The target is an Apea-like HEPN domain-containing protein from Ruegeria.

Target sequence: MDELFPDRGTAIEGLLPKEFTYLLGLYLQTCAHIELLTSALVVFLGGLRLENENWFDAYCQVRKLTTKELNKELKKSSELAKEFGFSEDLYALSDWIERFVQNRHMAAHGAFFGTSQGFLRVDYVTNIGSRSNPKFRRQTSAVTRELVDEALKDADRIYLIVLGMIGLIRKDLPISVHHAILPIVKNPNEQA

Starting minibinder sequence: MKKLTIKTKETKEEMIEKVEKFFKEKGVKSKNDEFLFILAYSQVQFWHYLKETKGIKFDLELNL

All structures and outcomes here are computed predictions, plausible but not checked by experiment.

What happens when the starting binder, the first reference, takes the mutation N32D? Predicted binding is greatly reduced. Asn32, in the binder's second helix, hydrogen bonds to the backbone of target Leu50, Asn52 and Phe56, whereas the Asp32 variant cannot be placed reliably on the target. Aspartate keeps asparagine's shape but adds a charge and cannot donate hydrogen bonds, so this site probably needs the amide.

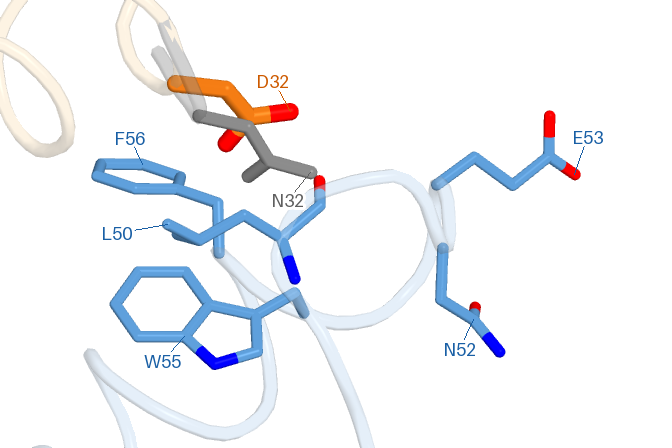
N32D beside target Leu50, Asn52 and Phe56, with the old side chain gray, the new one orange and target residues blue. Each close-up shows one of several predicted models, with close polar atoms joined by dashes; the description keeps to bonds found in a majority of the models.

How does S42E, further along that helix, fare? It is predicted to be beneficial and becomes the reference. Ser42 only rests against target Leu163. Glu42 keeps that contact, packs against target Leu37 and Tyr159, and hydrogen bonds to His33 and Tyr159. The longer side chain seems to reach polar partners that serine cannot.

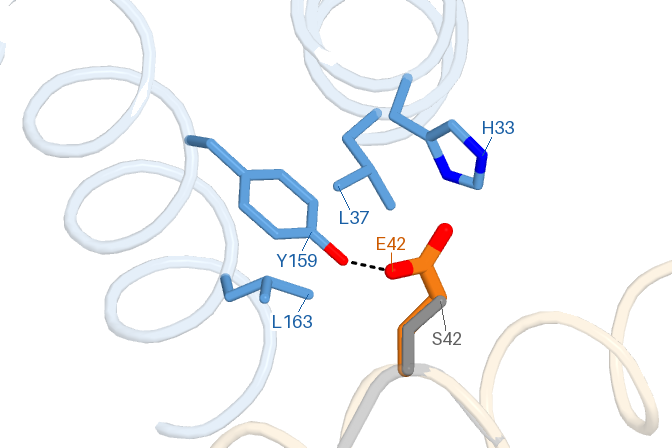
S42E with target His33, Leu37, Tyr159 and Leu163.

What follows from pairing F46M with L62K? By the model, this variant is far less likely to bind. In the reference, Phe46 in the second helix lies against target Leu160, Leu163, Gly164 and Leu173, and Leu62 in the second strand meets target Asp172. The variant has no dependable bound arrangement, so contacts cannot show which mutation is responsible.

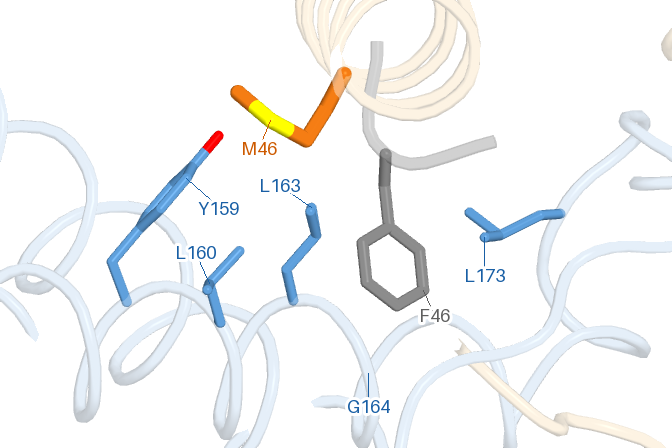
F46M with target Leu160, Leu163, Gly164 and Leu173.

Where do F35V, F46Y, Y49H and K54I, all in the second helix, leave the design? It is inferior by the score. Phe35 fills a patch formed by target Leu36, Ala40, Leu50, Trp55 and Tyr59, while the smaller Val35 meets Leu50, Trp55 and Phe56. Tyr46 keeps the old contacts and adds target Ile181, His49 stays on target Leu160, and Ile54 newly grazes target Ala180. Poorer filling by valine may contribute, but no mutation is isolated.

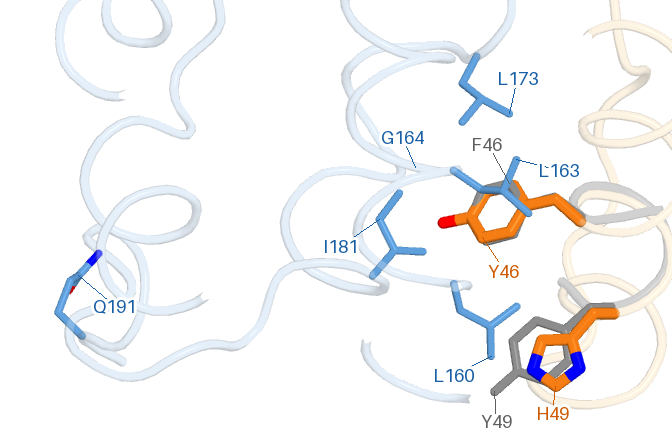
F46Y and Y49H with target Leu160, Leu163, Leu173 and Ile181.

What about K31E, E42D, F58Y and E61P together? The predicted effect is negative. Asp42 retains the hydrogen bonds to target His33 and Tyr159 but no longer reaches Leu37. In the binder's loops, Tyr58 loses target Leu173, while Glu31 still rests on target Phe56. Position 61 remains marginal, and binder Leu39 leaves target Phe44. Thinner packing could explain the result, as could a proline in the second strand.

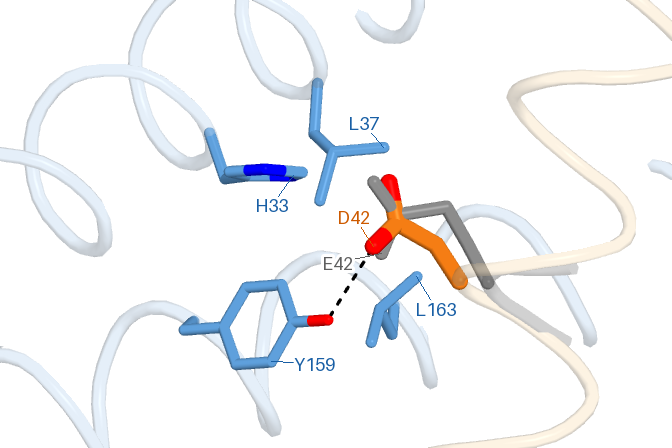
E42D with target His33, Leu37, Tyr159 and Leu163.

How does the model respond to M1K, F35M, F46G and E61K? Predicted binding is improved, and all four pass into the reference. At the binder's N-terminus, Lys1 turns a packing contact with target Glu51 into a salt bridge. Met35 lies against target Trp55, Phe56 and Tyr59, aromatic partners that suit methionine. Gly46 gives up most of phenylalanine's packing, Lys61 stays peripheral, and binder Gln43 takes over from Glu42 in packing against target Leu163. The salt bridge may help, but the credit belongs to the set.

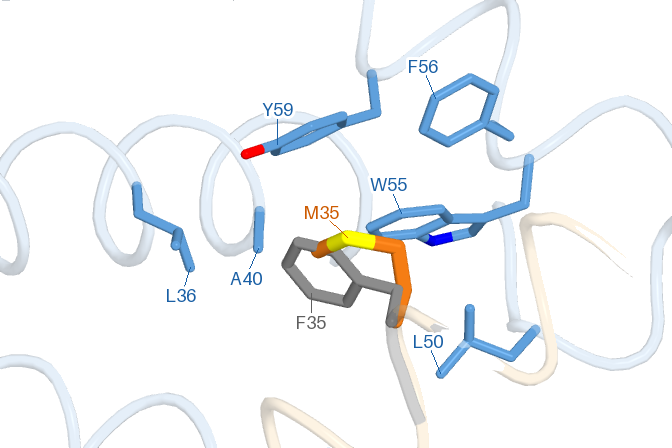
F35M with target Leu50, Trp55, Phe56 and Tyr59.

What do N32M, I38S, L39M and F58H do in combination? They are predicted to be strongly deleterious, and no trustworthy complex emerges. Methionine cannot reproduce Asn32's hydrogen bonds to the target backbone, making N32M a likely cause given N32D. Yet the other mutations also alter contacts, those of Ile38 with target Leu36, Leu39 with target Phe44, and Phe58 with target Leu173 and Val177.

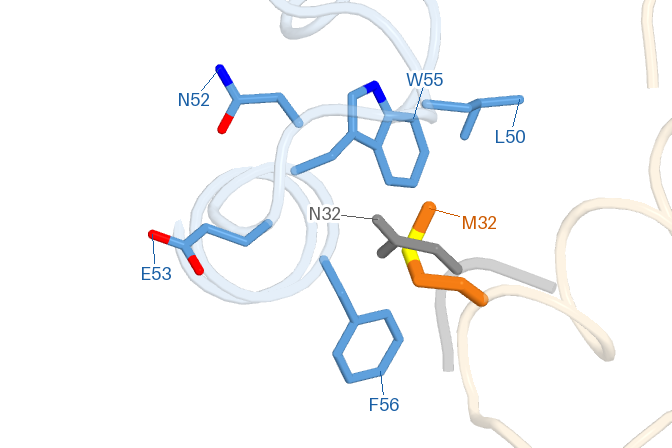
N32M with target Leu50, Asn52 and Phe56.

What if M35F alone restores the earlier phenylalanine? Predicted binding is essentially unchanged, and the reference keeps Met35. The ring regains target Leu36, Ala40 and Leu50 and gives up Phe56. Elsewhere, binder Leu39 gains target Ile166 and Arg170, and binder Gln45 loses a hydrogen bond to target Tyr159. Both side chains at position 35 reach target Trp55 and Tyr59, which may be why either serves.

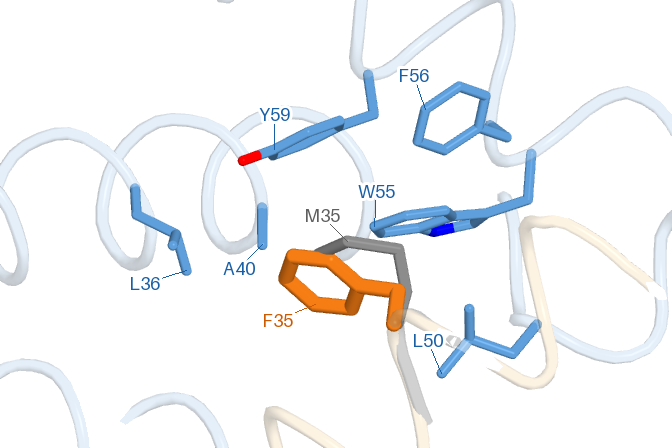
M35F with target Leu36, Ala40, Leu50, Trp55 and Tyr59.

How does trimming the binder's last residue with L64A turn out? The variant is less likely to bind, by the model. Leu64 only brushes target Arg170, and Ala64 has no lasting contact. The binder shifts, losing the hydrogen bonds from its Asn63 to the backbone of target Lys171 and from its Gln45 to target Tyr159. Leucine's own contact hardly explains this, so it may help position its neighbors.

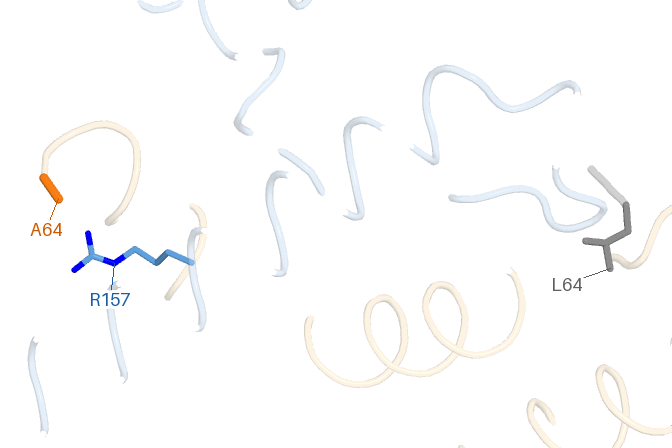
L64A with target Arg157, the old binder overlaid on the new pose.

What is the effect of K1M, E42A, Q43K and F58E? This variant is far inferior by the score. Met1 forfeits the salt bridge to target Glu51, and Ala42 loses the hydrogen bonds to target His33 and Tyr159. Lys43 preserves glutamine's contacts with target Leu163, while Glu58 moves to target Pro174 and Ser176. Since S42E helps on its own, E42A is a reasonable suspect, though it is not tested separately.

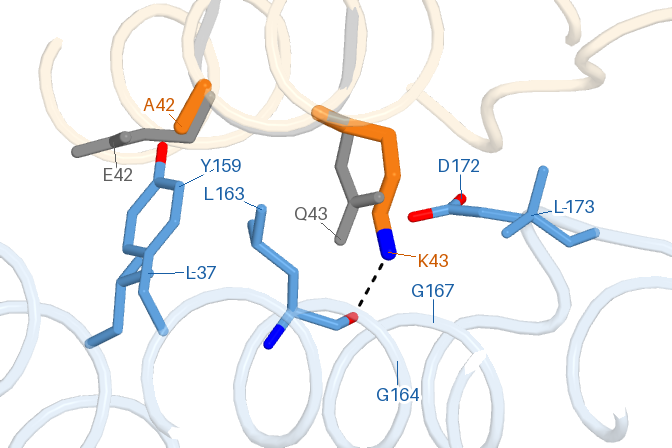
Q43K and E42A with target Leu37, Tyr159 and Leu163.

And L62P, in the second strand? Its predicted effect is strongly negative. Leu62's packing against target Asp172 disappears, and neighboring Asn63 loses its backbone hydrogen bond to target Arg170. The binder moves, bringing its Phe22 and Phe23 onto target Pro174. Proline restricts the backbone and lacks an amide hydrogen, so it plausibly distorts the strand.

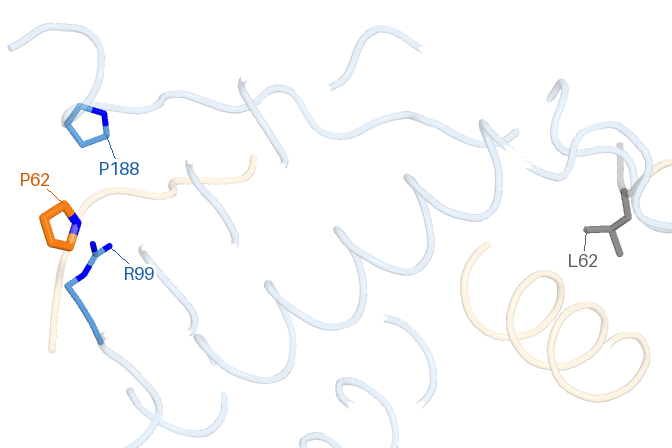
L62P with target Arg99 and Pro188, the old binder overlaid on the new pose.

What comes of L36K, in the binder's second helix? Predicted binding is reduced. Lys36 lies against target Leu50 just as leucine does. Binder Gln45 loses its bond to target Tyr159, but that also happens with the neutral M35F, so the contacts leave the result unexplained. A charged side chain may simply suit this hydrophobic neighbor less well.

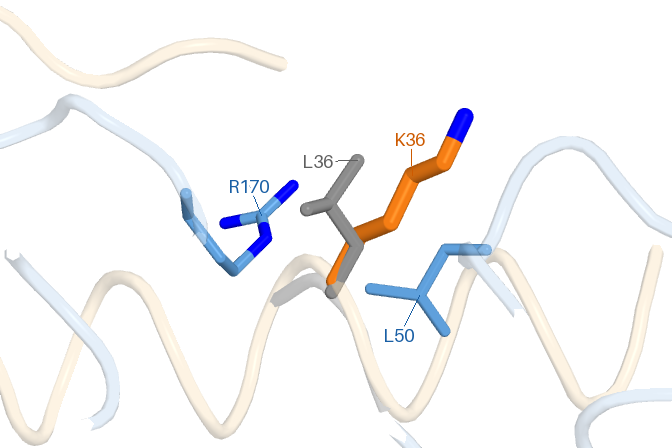
L36K with target Leu50 and Arg170.

How do F58E and K61E fare as a pair? The variant is more likely to bind, by the model, and becomes the reference. Where Phe58 packs against target Leu173 and Val177, Glu58 rests on Pro174 and hydrogen bonds to Ser176, and binder Ile56 picks up target Val177. Glu61 only skims the target, and binder Gln45 again loses its bond. The new polar contact may help, although F58E is not isolated and does not rescue the earlier variant containing E42A.

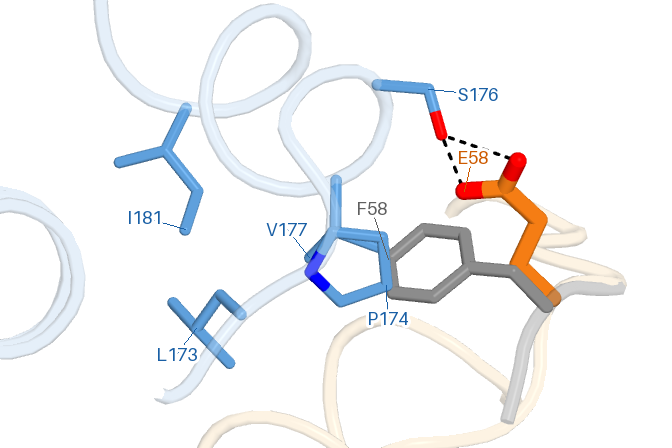
F58E with target Leu173, Pro174, Ser176 and Val177.

What happens with D59L and L62F? The pair is predicted to be highly deleterious. Loop position 59 grazes target Pro174 before and after, and Phe62 still meets target Asp172, but binder Asn63 loses its hydrogen bond to the backbone of target Lys171. A bulkier ring might unsettle the strand, though these small contact changes do not fully explain so large a drop.

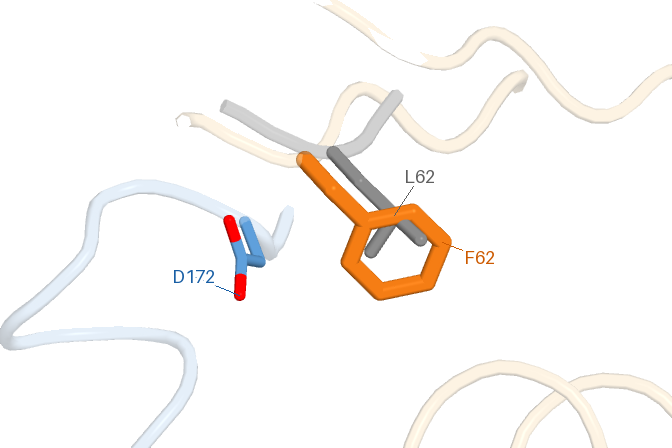
L62F with target Asp172.

What about introducing two acidic residues, with L36E and L62D? Predicted binding is sharply reduced. Glu36 stays on target Leu50 and gains a salt bridge to Arg170, but Asp62 scarcely contacts target Asp172, perhaps because like charges repel. Binder Asn63 loses its backbone bond to target Arg170, and binder Lys1 its salt bridge to target Glu51. One new charge pair evidently need not improve the whole interface.

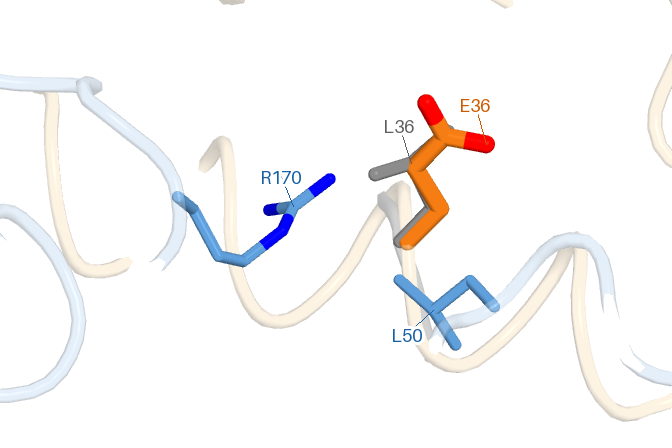
L36E with target Leu50 and Arg170.

How does the design respond to I56L and N63Y? By the model, it is much less likely to bind. Asn63 hydrogen bonds to target Arg170 and Asp172 through its backbone, and to the backbone of Arg170 and Lys171 through its side chain. Tyr63 merely brushes Asp172, loop residue Leu56 loses target Val177, and the binder shifts. Losing the hydrogen bond network is probably the larger cost, though the mutations come together.

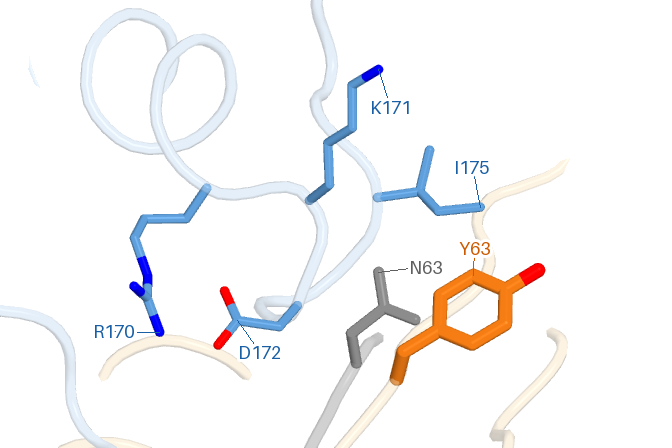
N63Y with target Arg170, Lys171 and Asp172.

The best design overall is the reference produced by F58E and K61E. It differs from the start by M1K, F35M, S42E, F46G and F58E, position 61 having returned to glutamate. It is far superior to the start by the score, and its interface is predicted with confidence.

Final sequence: KKKLTIKTKETKEEMIEKVEKFFKEKGVKSKNDEMLFILAYEQVQGWHYLKETKGIKEDLELNL

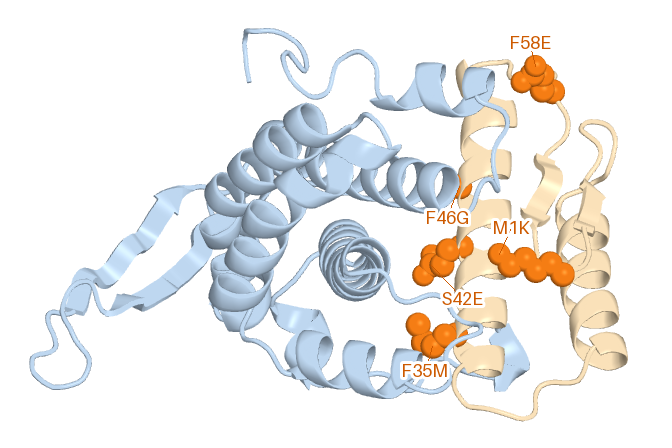
The final complex, with the target pale blue, the binder pale orange and side chains that differ from the start as orange spheres.

Against this target, the predictions favor a helix with well-placed polar anchors. The clearest are binder Asn32, whose amide bonds to the backbone of target Leu50, Asn52 and Phe56, and binder Glu42, which bonds to target His33 and Tyr159 while reaching Leu37. Between them, the model prefers methionine or phenylalanine at position 35 against target Trp55 and Tyr59, and leucine at position 36 against target Leu50. A large side chain at position 46 appears dispensable.

At the binder's C-terminus, the predictions favor keeping Leu62, Asn63 and Leu64, with the asparagine bonded to the target loop from Arg170 to Asp172. Binder Lys1 near target Glu51 and binder Glu58 near target Ser176 are also favored, though only as parts of combined changes. The mutations to avoid, by the model, are those that replace either asparagine, shorten Glu42 or Leu64, put a charge at binder position 36, or exchange Leu62 for proline, an aromatic ring or a charged residue, bearing in mind that several of these appear only alongside other mutations.